Designing a minibinder against an Acidobacteriota nucleotide pyrophosphohydrolase

A leucine on a short loop stood out at one edge of this otherwise mostly helical site. The target was a nucleotide pyrophosphohydrolase from an Acidobacteriota bacterium, possibly a single domain of it, and the binder was a helical protein of 84 residues. Every gain, loss or lack of change described here, like every structure, was computed rather than measured.

Target sequence: MSLLPLTPPQSSDSNTNWRDLYRAALLELDPSKLAQRVAEAESAVTAKANELFRNGDGNSEESEDLSDALYALQALRSVLKHASTTVDKPNDMEVA

Starting binder: EEEDEVDEFFRELKEKAGKLDPKLGDAVDKLIKKAKKAKSKKLKLRFIILINAFVVKYVANGGDGDLDEAEEKAEEEVEELLKE

Co-folded model of the target and the binder:
């Protein structure tokens, strides 16, 4: 694997650290782009949190950071819903 | 180092907001000054979210919404969080 740091898109969305996506969402001030950034970041945060939980790292510093990130992303999603869209609550279940 | 990262977030928010509208950048700067009173990383994070929300709402309203009213509401929310 020498000199193959140019490998396929592991430095893009498929290999982007959840922290990078989270940062992009926090700094995205365009409402039309923010929705996508939030969705991408939530997916990555959730996936990483599940990975840490499966690996027994659920109380790590990274796990705390993921909880903070998820809180923030959900807050941003609420902002978007309040700012620009009619309310629609497609939640059909309260079961986790 | 974590403190430097949060300060960098605040700086980038102000810069991006100011590029959209200088008055918006000034409003964000005022919010940041209040947010720096927070002593915990988690509270500072809440303020980053609040500032993002403030700007996003302004932009969603076409960039010509009532900036003074929006800023005042955001400042009130910051003050309430600092008390709690």
């Amino acid at each position: 694997m020498s000199l193959l740091p140019l490998t396929p898109p592991q430095s893009s969305d498929s290999n982007t650290n959840w922290r990078d996506l989270y940062r992009a969402a926090l700094l995205e001030l365009d409402p039309s782009k923010l929705a996508q950034r939030v969705a991408e970041a939530e997916s990555a945060v959730t996936a990483k949190a599940n990975e840490l939980f499966r690996n027994g790292d659920g109380n790590s510093e990274e796990s705390e950071d993921l909880s903070d990130a998820l809180y923030a992303l959900q807050a941003l999603r609420s902002v978007l819903k309040h700012a620009s869209t009619t309310v629609d609550k497609p939640n059909d279940m309260e079961v986790a | 180092e974590e403190e430097d990262e949060v300060d960098e977030f605040f700086r980038e928010l102000k810069e991006k907001a100011g590029k959209l509208d200088p008055k918006l950048g000034d409003a964000v700067d005022k919010l940041i000054k209040k947010a720096k009173k927070a002593k915990s990383k988690k509270l500072k994070l809440r303020f980053i979210i609040l500032i993002n929300a403030f700007v996003v709402k302004y932009v969603a309203n076409g960039g010509d919404g009532d900036l003074d009213e929006a800023e005042e509401k955001a400042e009130e929310e910051v003050e309430e969080l600092l008390k709690e």

The loop leucine was target Leu29. At the start, the binder's first helix lay against target Arg23, Leu26, Leu27 and Leu29. Its third helix ran from target Asp65 and Asp68, past Leu76 and Val79, to Pro31. In each round, a script made replacements in the best design so far, called the parent.

Round 1. I48V/K57M/G65M left predicted binding essentially unchanged. Binder Val48 touched target Leu26 as isoleucine had, despite being one carbon smaller. Binder Met57 gave up the lysine's contact with target Val79, and binder Met65 made no lasting contact. The starting design remained the parent.

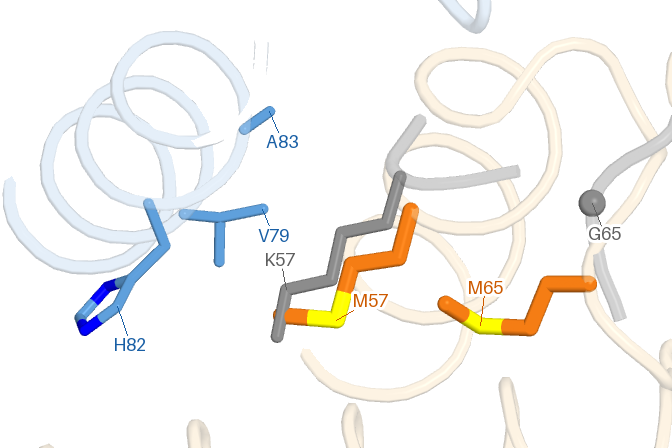
K57M and G65M near target Val79, His82 and Ala83, with old side chains gray, new ones orange and target residues blue. In every panel, a dashed line is a polar contact in that particular model; some don't hold up in repeat predictions, and the text doesn't count them.

Round 2. With K57R, predicted binding was about the same. Binder Lys57 had rested against target Val79, whereas the arginine only grazed target His82 and Thr86. The lysine's contact therefore seemed dispensable, and the replacement was not kept.

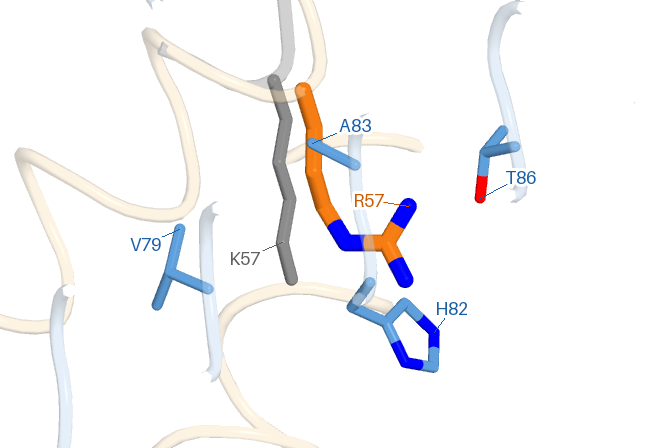
K57R with target Val79, His82, Ala83 and Thr86.

Round 3. L13E greatly reduced predicted binding, and the variant could not be placed reliably on the target. Binder Leu13 had lain against target Leu27. A carboxylate is costly to bury beside a leucine, which probably explained why this lone replacement did so much damage. It was discarded.

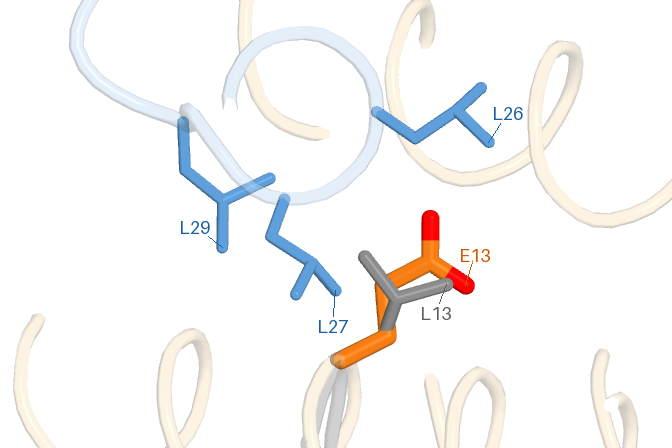
L13E laid onto the parent's pose, with target Leu26, Leu27 and Leu29.

Round 4. After E2M/K41L/K42E, predicted binding was sharply reduced, and no dependable pose emerged. Binder Lys41 and Lys42 had formed salt bridges with target Asp65 and Asp68, respectively. Removing one positive charge and reversing the other plausibly outweighed any relief from taking away binder Glu2, which had sat near the like charge of target Glu61. The set was dropped.

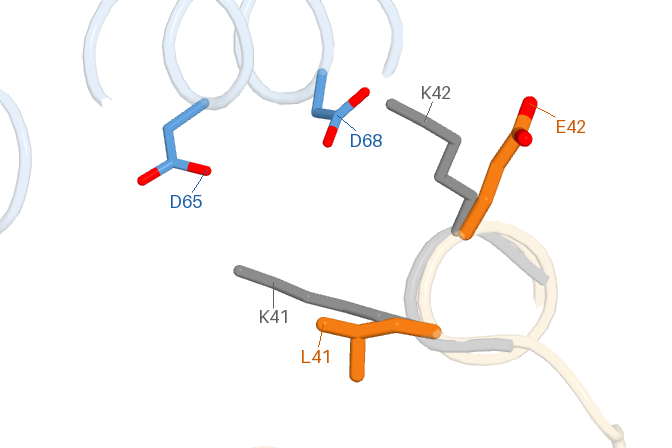
K42E and K41L with target Asp65 and Asp68.

Round 5. R46Y made no appreciable difference to predicted binding. Binder Arg46 had leaned against target Tyr71 and hydrogen-bonded to it, while the new tyrosine found no steady partner. The pose shifted, and binder Lys41 gained a salt bridge to target Asp68, perhaps in compensation. The parent stayed.

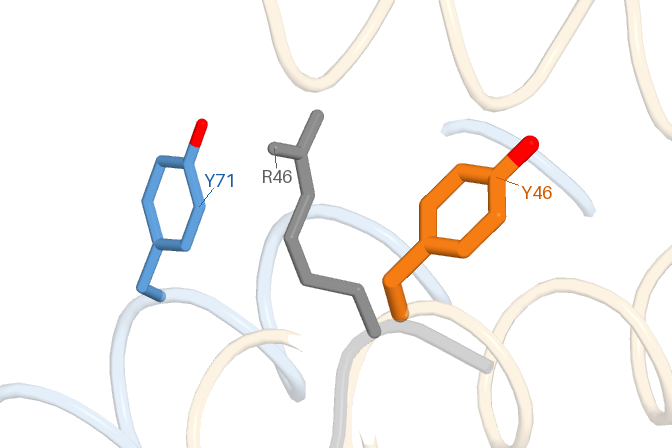
R46Y with target Tyr71.

Round 6. V55I gave roughly unchanged predicted binding and was not adopted. Both valine and isoleucine at binder position 55 touched target Leu29. The position apparently had room for one more carbon but gained nothing from it.

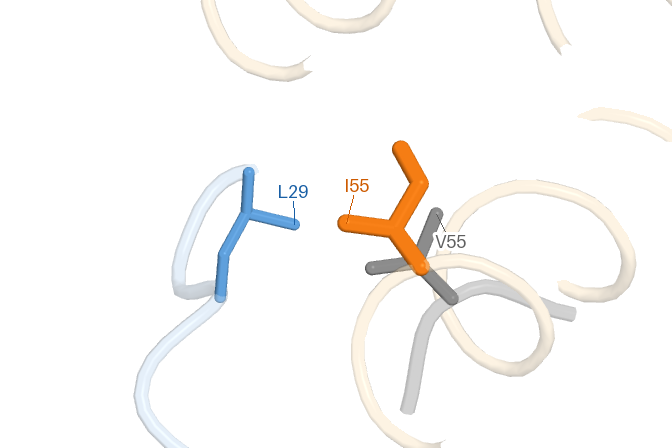
V55I with target Leu29.

Round 7. F9W/I32V/D64R improved predicted binding and became the parent. Binder Trp9 covered target Arg23, Leu26 and Leu27, as phenylalanine had, and its broader ring may have buried that surface more fully. Elsewhere, binder Leu13 reached target Leu29. Binder positions 32 and 64 had no lasting target contact before or after, so tryptophan was the likeliest contributor, although it was never tested alone.

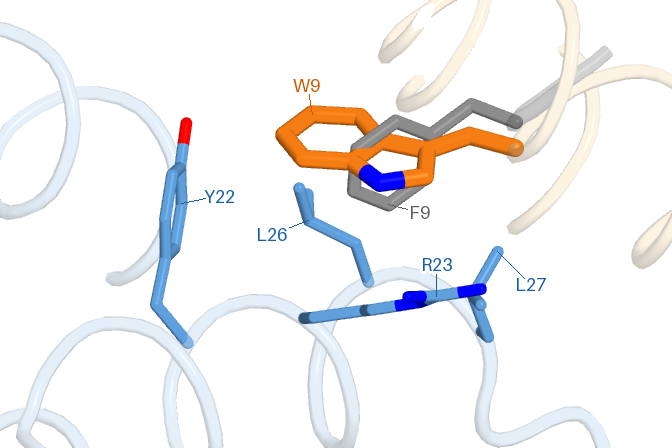
F9W with target Tyr22, Arg23, Leu26 and Leu27.

Round 8. With G65M alone, predicted binding held level. Neither glycine nor methionine at this binder loop position engaged the target, and a few contacts came and went elsewhere without net effect. The methionine was not retained.

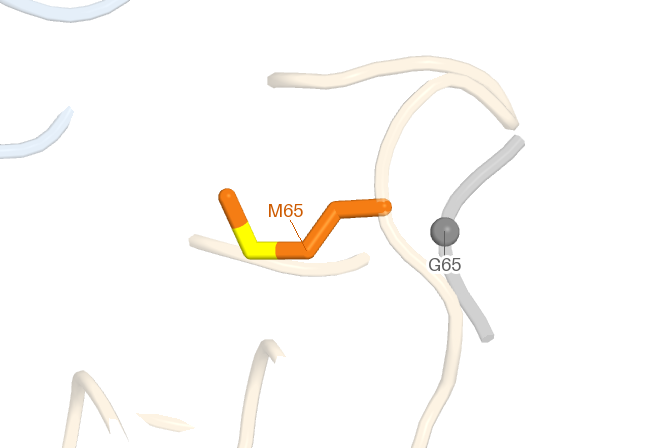
G65M, with no target residue close enough to be drawn.

Round 9. E8D/E12Y/A17W reduced predicted binding severely, leaving no trustworthy model of the complex. Binder Glu12 had paired with target Arg23 and touched Leu27, and tyrosine could not supply its charge. Binder Ala17 had only brushed target Leu29, so tryptophan there may have crowded the loop or the binder's own core. Binder Glu8 had no steady partner. The effects could not be separated, and all were rejected.

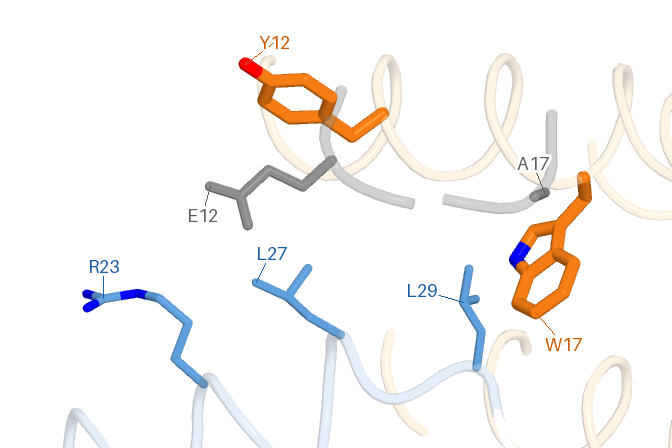
E12Y and A17W with target Arg23, Leu27 and Leu29.

Round 10. Predicted binding was much reduced by L13V/L20M/V55W. Binder Val13 still touched target Leu27 but no longer reached Leu29, which binder Met20 and Trp55 both contacted. Binder Asn52 lost its hydrogen bond to the backbone of target Glu28, and binder Val56 lost target Leu29. Redistributing bulk around that leucine seemed to have spoiled the fit, and the parent stayed.

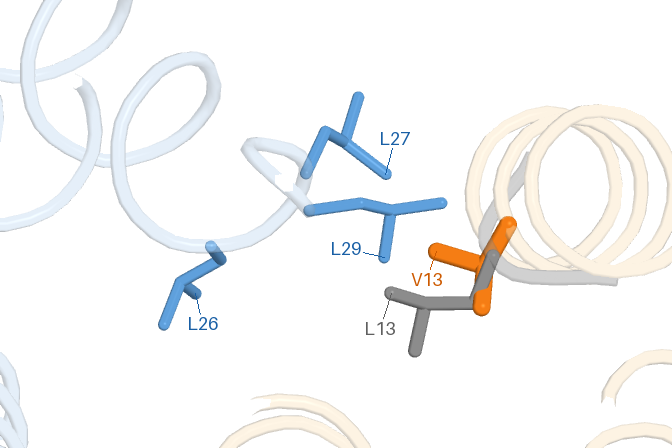
L13V with target Leu26, Leu27 and Leu29.

Round 11. N52W/K57L/V59Y brought a large reduction in predicted binding and was discarded. The amide of binder Asn52 had hydrogen-bonded to the backbone of target Leu26 and Glu28. Tryptophan kept only the Glu28 bond while spreading across target Leu29, Leu34, Leu76 and Val79. Binder Leu57 gained target His82, and binder Tyr59 touched target Pro31 as valine had. The added hydrophobic contact may have been poor compensation for a small, well-placed polar group.

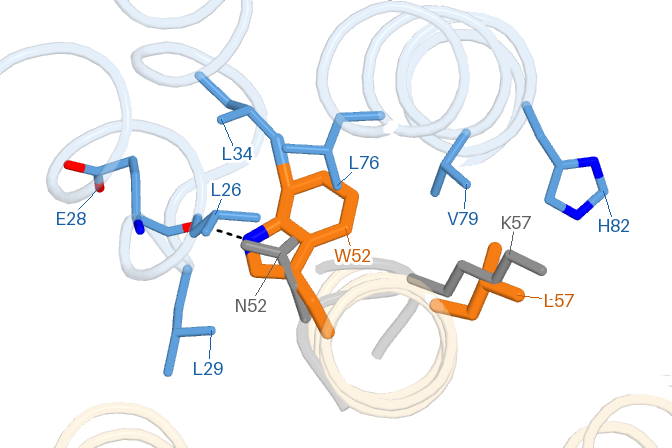
N52W and K57L with target Leu26, Glu28, Leu29, Leu34, Leu76, Val79 and His82.

Round 12. E1S improved predicted binding and was carried forward. Neither glutamate nor serine at the binder's first position had a steady target partner, so the contacts did not explain the gain. Less negative charge near the target's acidic patch was one speculative possibility.

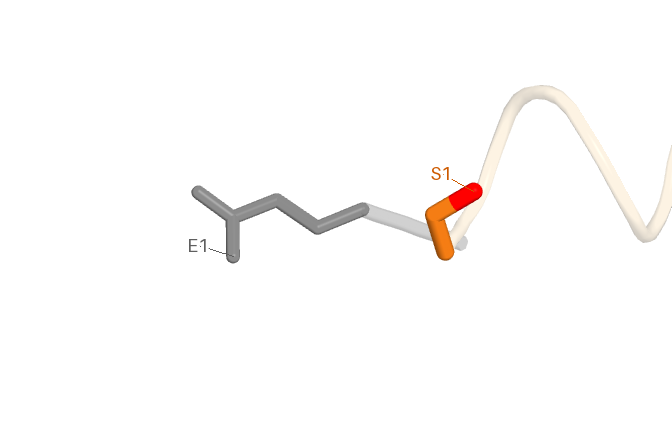
E1S, with the old binder laid onto the new pose and no target residue close enough to be drawn.

Round 13. With D21S/I49V/K57M, predicted binding was reduced. Binder Val49 kept the isoleucine's contact with target Ala72, and binder Met57 touched target Val79, whereas this parent's lysine had touched Ala83. Binder position 21, in a loop, engaged the target in neither form. The contacts offered no clear cause, and the set was dropped.

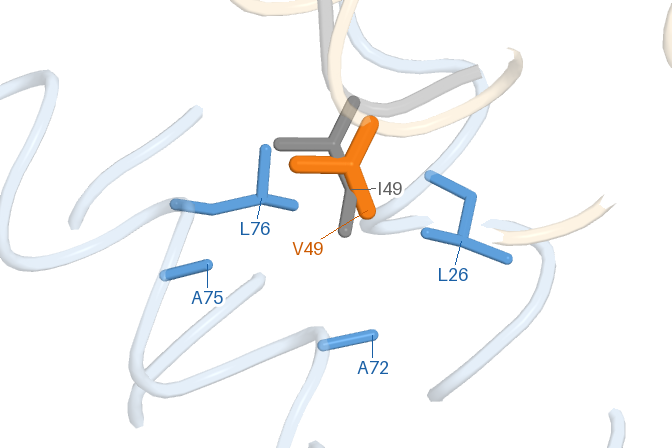
I49V with target Leu26, Ala72, Ala75 and Leu76.

Round 14. E12D/I49V/V56Y reduced predicted binding steeply. The shorter binder Asp12 lost the salt bridge to target Arg23, although binder Glu5 formed one instead. Binder Val49 added target Ala75 and Leu76 to Ala72. Binder Tyr56 kept the valine's partners, target Leu29, Pro31, Leu34 and Val79, and hydrogen-bonded to the backbone of target Glu28, while binder Asn52 lost its own bond there. The ring may have been too large for that hollow. None of the replacements was kept.

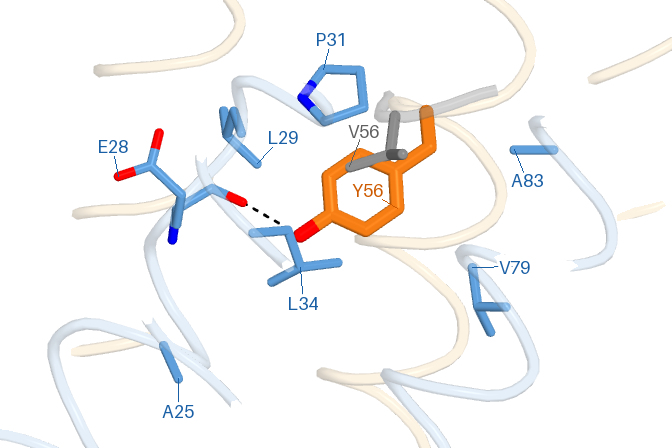
V56Y with target Ala25, Glu28, Leu29, Pro31, Leu34, Val79 and Ala83.

Round 15. Under I48V/A53G/K57M, predicted binding improved, giving a new parent. Binder Val48 retained target Leu26, and binder Gly53 only skimmed target Val79, which alanine had contacted. Binder Met57 extended beyond the lysine's partner, target Ala83, to His82 and Thr86. Binder Leu45 gained target Leu26 and Asp68, while binder Glu12 lost its salt bridge. Because I48V and K57M had appeared in round 1 without benefit, glycine may have let the helix settle and the methionine fit better, but the parents differed and no variant isolated it.

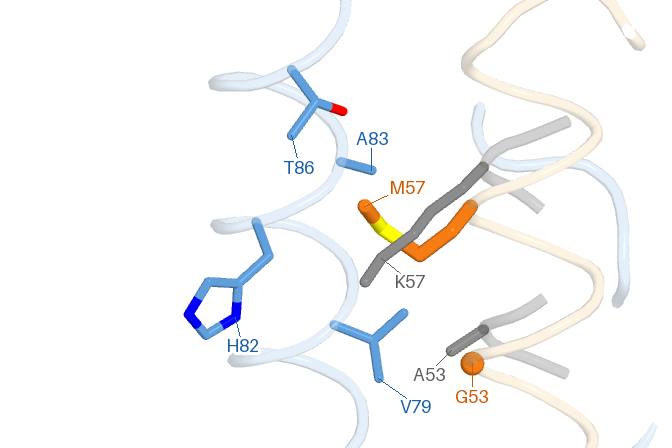
K57M and A53G with target Val79, His82, Ala83 and Thr86.

Round 16. E5D/A17R/A60G left predicted binding greatly reduced and the pose undetermined. Binder Glu5 had formed a salt bridge with target Arg23, which a shorter aspartate might not reach. Binder Ala60 had touched target Pro31, and glycine removed its methyl group. As in round 9, a large side chain had also replaced binder Ala17 beside target Leu29. Any of these could have contributed, and the parent stood.

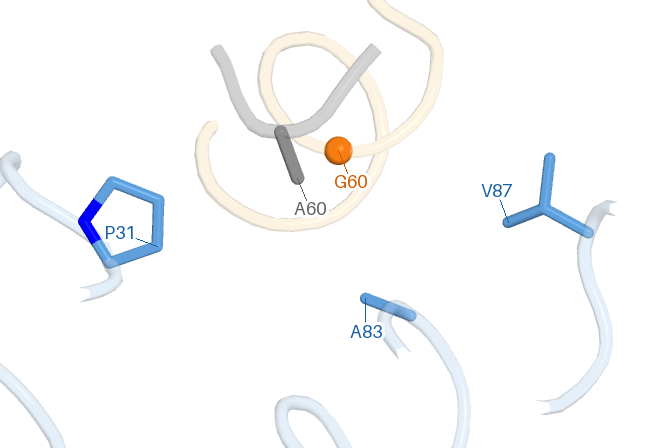
A60G with target Pro31, Ala83 and Val87.

Round 17. Predicted binding was effectively unchanged by N61S/G65M/A70S. Binder Ser61 grazed target Thr86 just as asparagine had, and binder positions 65 and 70 made no lasting contact in either form. These peripheral replacements were not adopted.

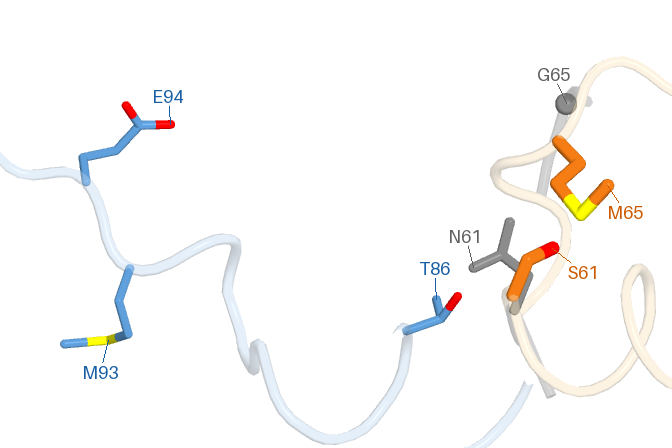
N61S and G65M with target Thr86, Met93 and Glu94.

Round 18. I49V by itself left predicted binding about level and was not kept. Binder Val49 preserved the isoleucine's contacts with target Ala72 and Ala75 and added Leu76, while binder Leu45 lost target Leu26. This tolerance suggested that valine had not been the main problem in rounds 13 and 14, though the parent then was different.

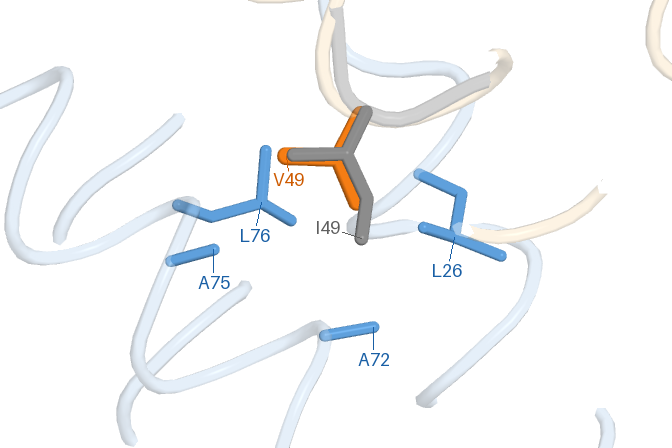
I49V with target Leu26, Ala72, Ala75 and Leu76.

Round 19. N61S alone produced no real change in predicted binding. The faint contact of binder Asn61 with target Thr86 gave way to an equally faint one between serine and target Val87. This rim position seemed to contribute little, and the parent was retained.

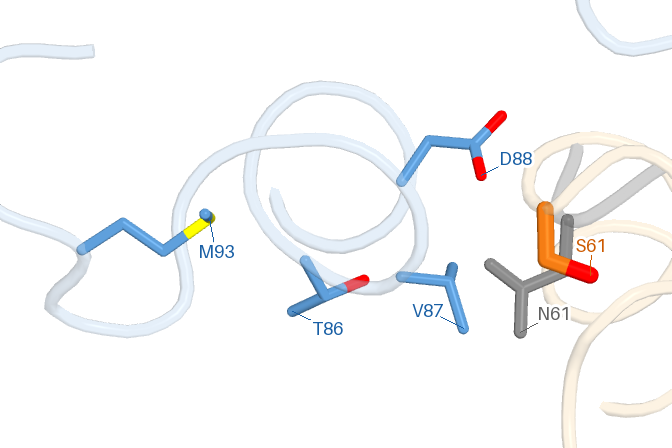
N61S with target Thr86, Val87, Asp88 and Met93.

The best design overall came from round 15 and carried E1S/F9W/I32V/I48V/A53G/K57M/D64R. Its predicted binding was greatly improved over the start, and its interface was modelled with confidence.

Final binder: SEEDEVDEWFRELKEKAGKLDPKLGDAVDKLVKKAKKAKSKKLKLRFVILINGFVVMYVANGGRGDLDEAEEKAEEEVEELLKE

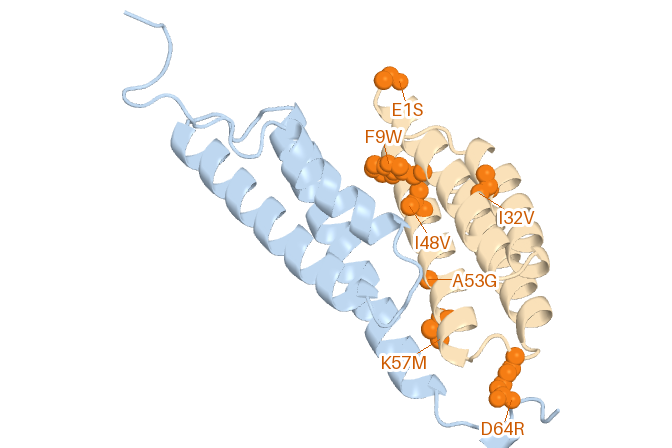
The final complex, with the target pale blue, the binder pale orange and side chains that differ from the start shown as orange spheres.

The predictions favored a hydrophobic cover for target Leu26, Leu27 and Leu29, supplied by an aromatic residue at binder position 9, leucine at 13, and valine or isoleucine at 48 and 55. Binder Val56 suited the hollow among target Leu29, Pro31, Leu34 and Val79, and either isoleucine or valine served at binder position 49, facing target Ala72 and Ala75. Binder Gly53 and Met57 were favored as part of a combination.

Among polar groups, the predictions favored keeping binder Asn52 against the backbone of target Leu26 and Glu28, binder Lys41 and Lys42 opposite target Asp65 and Asp68, and a binder glutamate within reach of target Arg23. Serine was preferred to glutamate at the binder's first position.

The clearest thing to avoid was a negative charge at binder position 13. Loss of the lysine pair and bulky residues at binder positions 17, 52, 55 or 56 also accompanied large predicted reductions, though only in combined replacements. Around the target's Leu29 loop, the predictions favored compact side chains that left its backbone accessible to the binder's asparagine.